The target is a colicin/pyocin immunity protein from Gammaproteobacteria, of a family that protects bacteria from their own toxins. Its site combines several helices, an adjoining loop and the C-terminal tail.

Target sequence: MSRDKLIKLILKIQGNEGTEEETDADIDLLVNSVLDPEAVDYIFHHEWTADFIADKIISYTPMVL

Starting antibody Fv: VH: QVQLVQSGAEVKKPGSSVKVSCKASGGSIDGPTISWVRQAPGQGLEWMGWIAALVGKANYAQKFQGRVIITADESSNTAYMELNSLKSEDTAVYYCAKVYKTVSRRGGSYATIYMDIWGQGTMVTVSS VL: DIVLTQTPLSLPVSLGDQASISCRSSQSLLDSYGNNALHWYLQKPGQSPKLLIYKGSDRASGVPDRFSGSGSGTDFTLKISRVEAEDLGVYFCSQGDPYYPVTFGAGTKLELK

The two are predicted to dock like this:
Amino acid sequence: MSRDKLIKLILKIQGNEGTEEETDADIDLLVNSVLDPEAVDYIFHHEWTADFIADKIISYTPMVL
Amino acid sequence: QVQLVQSGAEVKKPGSSVKVSCKASGGSIDGPTISWVRQAPGQGLEWMGWIAALVGKANYAQKFQGRVIITADESSNTAYMELNSLKSEDTAVYYCAKVYKTVSRRGGSYATIYMDIWGQGTMVTVSS
Amino acid sequence: DIVLTQTPLSLPVSLGDQASISCRSSQSLLDSYGNNALHWYLQKPGQSPKLLIYKGSDRASGVPDRFSGSGSGTDFTLKISRVEAEDLGVYFCSQGDPYYPVTFGAGTKLELK
Repeated sequence: MSRDKLIKLILKIQGNEGTEEETDADIDLLVNSVLDPEAVDYIFHHEWTADFIADKIISYTPMVL
Repeated sequence: QVQLVQSGAEVKKPGSSVKVSCKASGGSIDGPTISWVRQAPGQGLEWMGWIAALVGKANYAQKFQGRVIITADESSNTAYMELNSLKSEDTAVYYCAKVYKTVSRRGGSYATIYMDIWGQGTMVTVSS
Repeated sequence: DIVLTQTPLSLPVSLGDQASISCRSSQSLLDSYGNNALHWYLQKPGQSPKLLIYKGSDRASGVPDRFSGSGSGTDFTLKISRVEAEDLGVYFCSQGDPYYPVTFGAGTKLELK
């Protein structure tokens, strides 16, 4: 799996082109494929490009807060 | 349905290392996050860390930081856990498990984490 | 780290009894969306753990309805309405807050009297 696959998944979610069920499935896939617990928030609560979101997810450093 | 099959039991000497494999079948290793949990004889469960193979990132429990390396190989559909500098107290059954996260659509990123599919376990015995 | 305290540590029963197991968390596991990050597993002798209950009260696929989970925040309970022989083993609670390392309770051994 690669950065390109992550970007494609984010673009698919951002585009909201499928049914609600298809979008929910894509969100579930994203959440289960990355460590960053805020990944979905980056998509829905910011005006960021898929490239930028992907790089934030990839650079995520786990921490206990 | 995904199944996780682990490598066989190992007997190791103190100071050595062990590398346990966890092969996914009926699904891809690079989709799910894979967690590693161990259980010493007669003891409870202890989380060691996990890997998200899609992004190639691992996170470790502080107790194991610096001694454990968790990796995944997409081409063989296999995750690995390597534990270094083995001591007798590392004698345990080591499990891999598929992590599942659920997300509330109302708020986005708040997910709860549980392990729905577990490998059969690998007994690692560390003795002189 | 989030500490989970299970009681009792050993629970002797007769088949057909109701069983009740408690898990208390050192901090609230209730998120802002009303979901509890508390899960229950059963480990039968010689087997790997299996998920029974997730999010405090939701039964995993294939889990009989004699198993029920309840509670919220810091106090959680697993109940078995009529214990069967296949239910014997060690029950673990686990928390899955994504901002904390995963932790488990010490386990409750459900065993015959």

Binder residues are labelled VH or VL and numbered sequentially along each chain. At the start, VH Thr33 and Lys101 hydrogen-bond to the target backbone between Val31 and Val34, CDR-H2 covers target Leu35, and CDR-L3 rests on target Pro37. Each trial makes one swap in the template, the best design so far. All structures and outcomes here are computed predictions, untested by experiment.

## Trial 1: VH P32Y

VH P32Y gives a large predicted gain and enters the template. In CDR-H1, both proline and tyrosine only graze target Asn32. Elsewhere, VL Pro101 gains contact with target Leu65, and VH Gly31 loses a backbone hydrogen bond to target Ser33. Local contacts do not explain the gain; removing proline may let the loop settle differently.

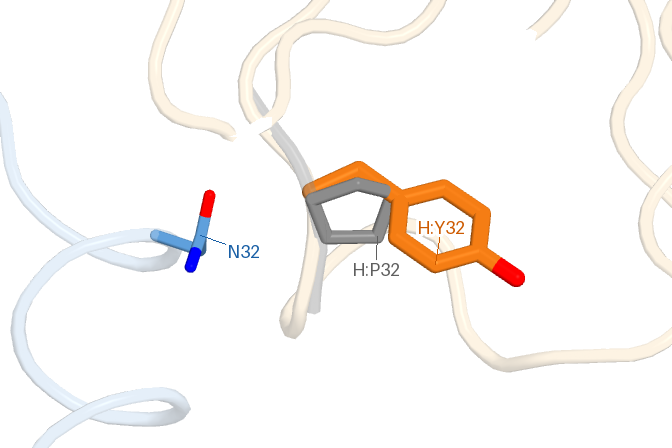
VH P32Y beside target Asn32, with the old side chain gray, the new one orange and the target blue. Each close-up shows one of several predicted models, with close polar atoms joined by dashes; some don't hold up in repeat predictions, and the text doesn't count them.

## Trial 2: VH A111Y

VH A111Y is computed to be neutral, so the template stands. Alanine at this CDR-H3 position has no consistent target contact, whereas tyrosine lies against target Val31 and Pro37 and hydrogen-bonds to the latter's backbone. Added contacts alone do not guarantee a gain.

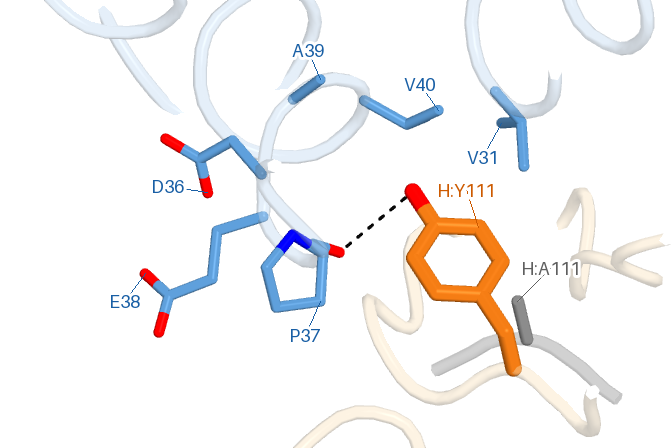
VH A111Y with target Val31 and Asp36 through Val40.

## Trial 3: VH Y100D

VH Y100D, in CDR-H3, brings no predicted change and is not kept. Tyrosine brushes target Asp28 and Asn32, and aspartate brushes only Asn32, so there may be little to lose.

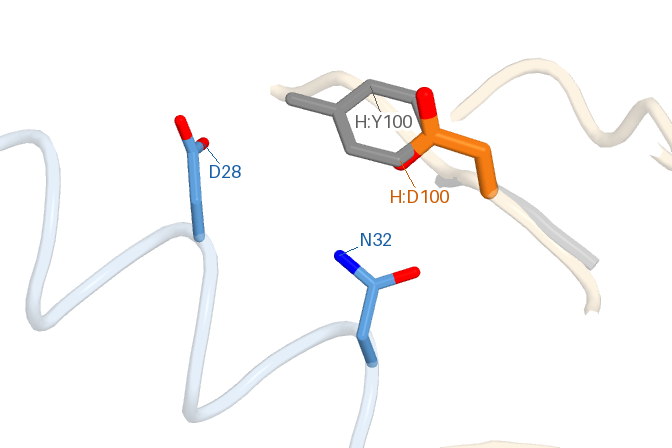
VH Y100D with target Asp28 and Asn32.

## Trial 4: VH D30E

The calculation is indifferent to VH D30E, and aspartate stays in CDR-H1. Glutamate preserves the salt bridge to target Lys5, adds packing against it and forms a backbone hydrogen bond to target Ser33. VH Asn59 also meets target Leu35, but the longer acid shows no net advantage.

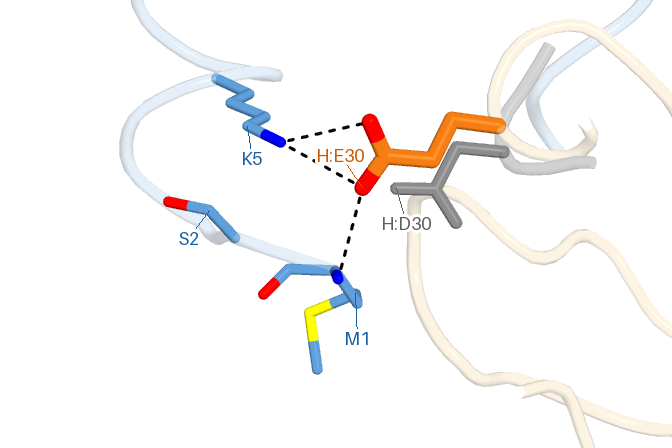
VH D30E with target Met1, Ser2 and Lys5.

## Trial 5: VL Y100S

VL Y100S is favored by the calculation and carried forward. Both residues at this CDR-L3 position scarcely reach target Leu65. However, VH Gln62 now forms a backbone-to-backbone hydrogen bond with that leucine, and VH Tyr100 hydrogen-bonds to target Asp28. The smaller serine plausibly leaves room for the target's tail to approach VH.

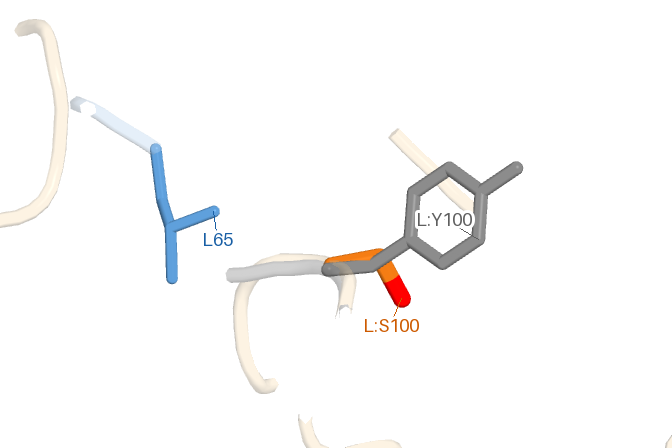
VL Y100S beside target Leu65.

## Trial 6: VH L54N

VH L54N is expected to reduce affinity and is dropped. In CDR-H2, leucine lies against target Ser2, Lys5 and Ser33, with a backbone hydrogen bond to Ser2. Asparagine instead touches target Met1 and bonds to its backbone.

The salt bridge from VH Asp30 to target Lys5 disappears, as does some packing at target Leu35 and Pro62, although contacts with target Met63 appear. Leucine's nonpolar bulk may help seat this edge of the interface.

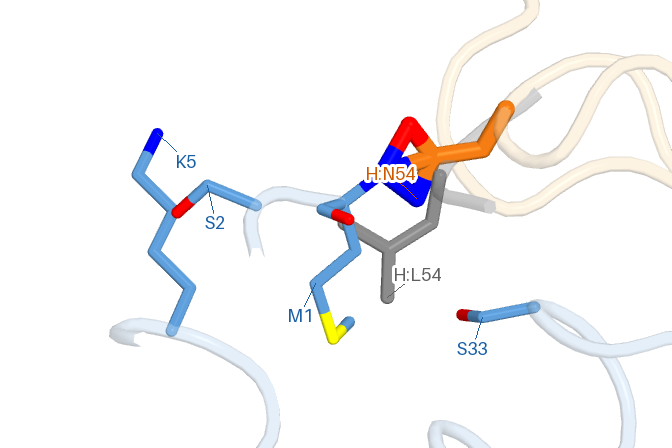
VH L54N with target Met1, Ser2, Lys5 and Ser33.

## Trial 7: VH S109T

VH S109T leaves the prediction about level, and serine remains. This CDR-H3 residue skims target Pro37 and Glu38, while threonine skims only Pro37. The added methyl group apparently finds little to hold.

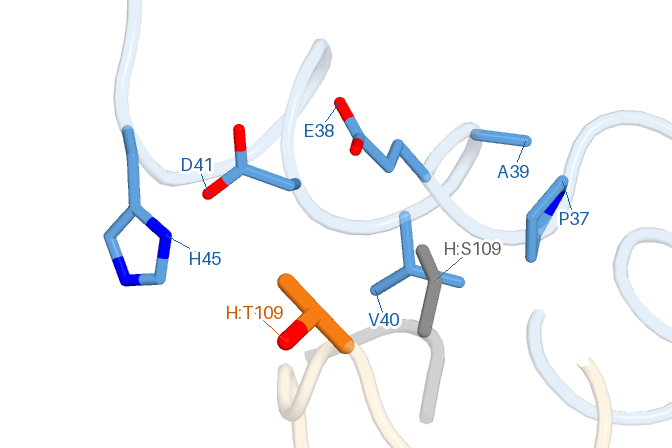
VH S109T with target Pro37 through Asp41, and His45.

## Trial 8: VH A111L

VH A111L is expected to enhance affinity and joins the template. Alanine now grazes target Val31, yet leucine makes no lasting target contact. VH Asn59 trades packing at target Pro62 for a hydrogen bond to the backbone of target Met63, which VL Tyr99 also touches. VH Leu54 loses its bond to target Ser2.

The benefit seems indirect. Since tyrosine was neutral here on an earlier template, shape may matter more than bulk.

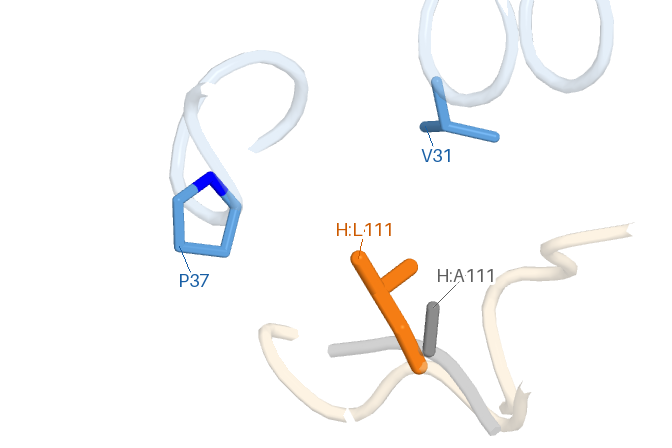
VH A111L with target Val31 and Pro37.

## Trial 9: VH T33N

Neither gain nor loss is predicted for VH T33N, so CDR-H1 keeps threonine. Asparagine retains the hydrogen bonds to the backbone of target Asn32 and also bonds to that of Val34. VH Leu54 regains its bond to target Ser2, but VH Val55 and Asn59 lose packing against target Val34 and Leu65, respectively. These changes may cancel.

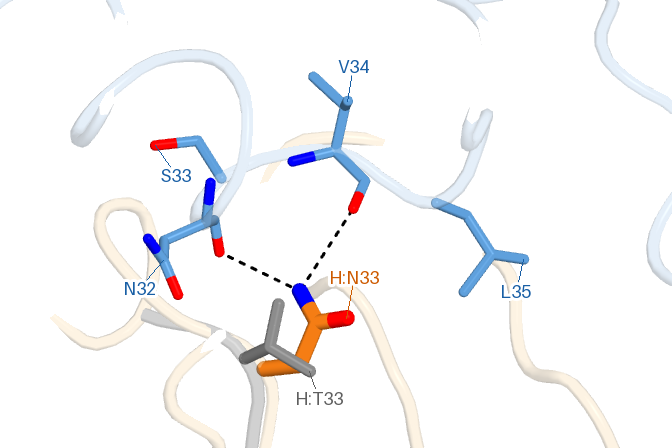
VH T33N with target Asn32 through Leu35.

## Trial 10: VL A37L

VL A37L is computed to be unfavorable and is discarded. Neither residue at this CDR-L1 position steadily contacts the target. Even so, VH Lys57 loses packing at target Pro62, while VH Asn59 shifts onto that proline, giving up target Leu35 and its bond to target Met63. The extra bulk may disturb neighboring loops.

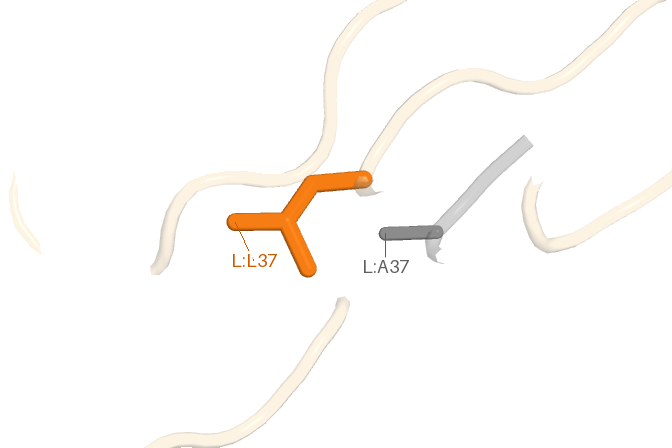
VL A37L, with no target residue close enough to draw.

## Trial 11: VH D30G

VH D30G is neutral in the calculation, and the template is unchanged. Aspartate has a salt bridge to target Lys5 and a backbone hydrogen bond to target Ser33; glycine merely brushes Ser33. These polar contacts appear dispensable, perhaps because water competes for them.

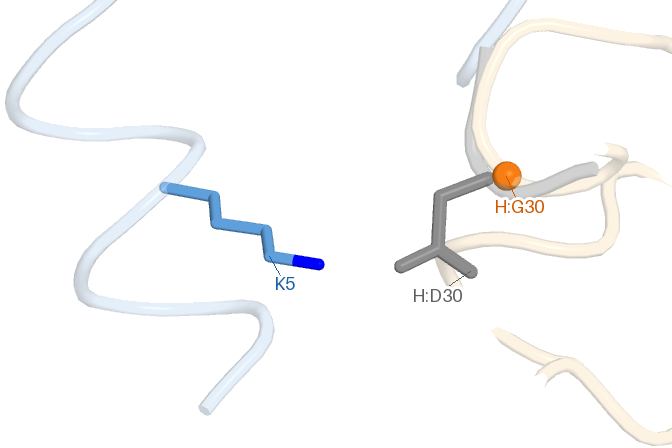
VH D30G beside target Lys5.

## Trial 12: VH K101L

A large predicted loss follows VH K101L, so lysine stays in CDR-H3. Lysine hydrogen-bonds to the backbone of target Val31 and Val34 and lies along Val31 and Asn32. Leucine preserves only the packing and backbone hydrogen bond with target Asn32. The likely cause is losing the amino group, which can donate hydrogen bonds to exposed carbonyls at a helix end.

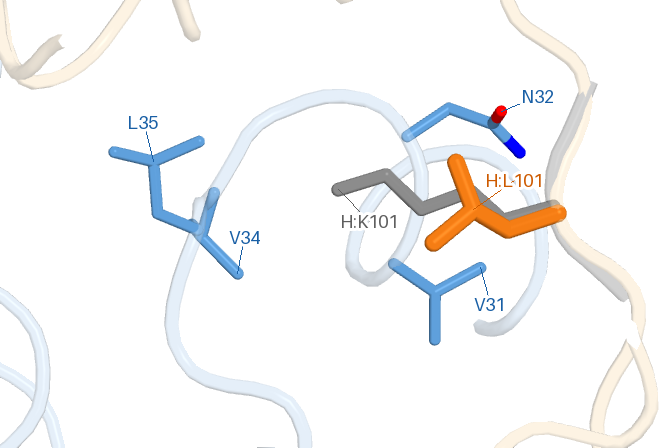
VH K101L with target Val31, Asn32, Val34 and Leu35.

## Trial 13: VH Y100L

VH Y100L makes no appreciable computed difference and is set aside. Tyrosine's hydrogen bond to target Asp28 gives way to a glancing contact with target Asn32. With aspartate also tolerated earlier, neither ring nor hydroxyl seems essential.

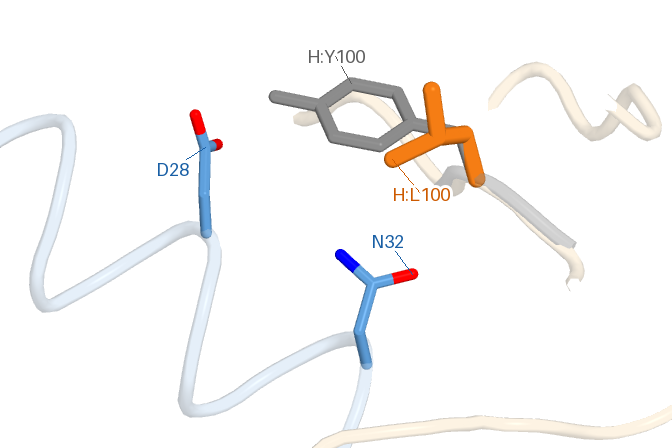
VH Y100L with target Asp28 and Asn32.

## Trial 14: VH G108N

VH G108N is disfavored by the calculation and is not adopted. Glycine in CDR-H3 hardly touches target Asp41, whereas asparagine hydrogen-bonds to target His45. Meanwhile, VH Lys57 and Asn59 undergo the same contact changes as with VL A37L, including the lost bond to target Met63. Glycine may permit a loop shape worth more than the new bond.

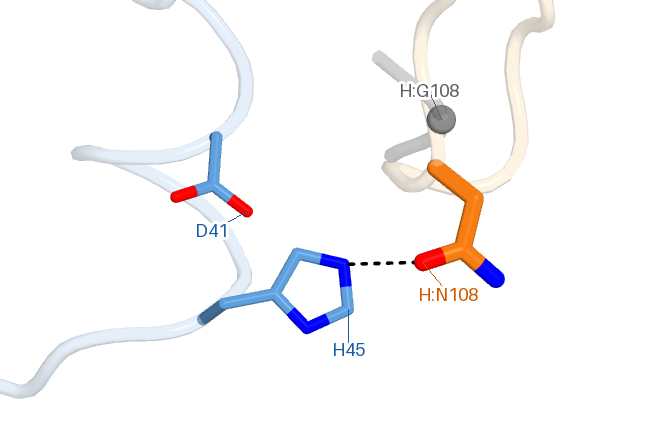
VH G108N with target Asp41 and His45.

## Trial 15: VL P98M

VL P98M is expected to leave affinity about the same, and CDR-L3 keeps proline. Packing moves from target Pro37 to Leu35, while VH Gly108 and Tyr110 gain hydrogen bonds to target Asp41 and Val31, respectively. One nonpolar contact seems to substitute for another.

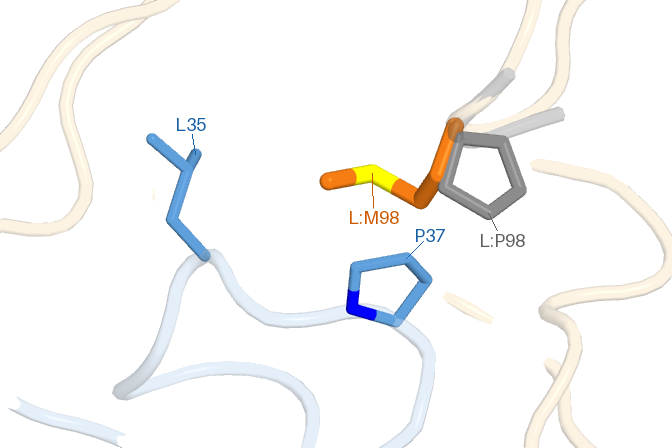
VL P98M with target Leu35 and Pro37.

## What the predictions favor

The best design carries VH P32Y, VH A111L and VL Y100S, a large predicted gain over the start, with a confidently modelled interface.

Final sequence: VH: QVQLVQSGAEVKKPGSSVKVSCKASGGSIDGYTISWVRQAPGQGLEWMGWIAALVGKANYAQKFQGRVIITADESSNTAYMELNSLKSEDTAVYYCAKVYKTVSRRGGSYLTIYMDIWGQGTMVTVSS VL: DIVLTQTPLSLPVSLGDQASISCRSSQSLLDSYGNNALHWYLQKPGQSPKLLIYKGSDRASGVPDRFSGSGSGTDFTLKISRVEAEDLGVYFCSQGDPYSPVTFGAGTKLELK

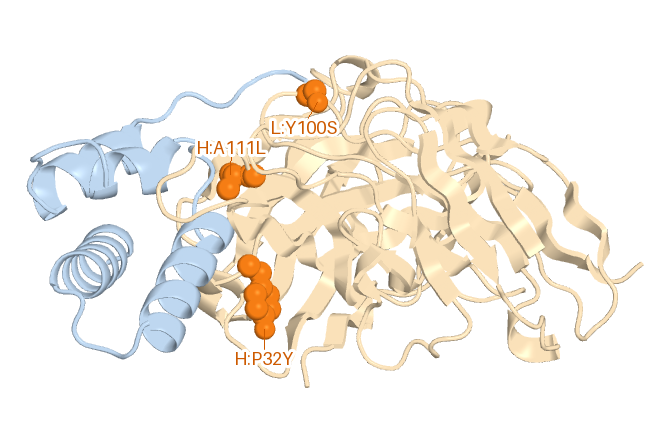
The final complex, with the target pale blue, the binder pale orange and the side chains changed by VH P32Y, VH A111L and VL Y100S as orange spheres.

The predictions favor a binder that hydrogen-bonds to the target backbone from Val31 to Val34, using lysine at VH 101 and a small polar residue, threonine or asparagine, at VH 33. Around this center, VH Leu54 supplies nonpolar packing and CDR-L3 covers target Pro37. VH Lys57, Asn59 and nearby framework residues hold the target's tail, though no swap tests them directly.

The favored swaps lie where direct contact is minimal: tyrosine at VH 32, leucine at VH 111 and serine at VL 100. VH 30, 100 and 109 and VL 98 tolerate the alternatives tried. The calculation argues against making VH Lys101 nonpolar, making VH Leu54 polar, or enlarging VL Ala37 or VH Gly108, even when a new hydrogen bond is on offer.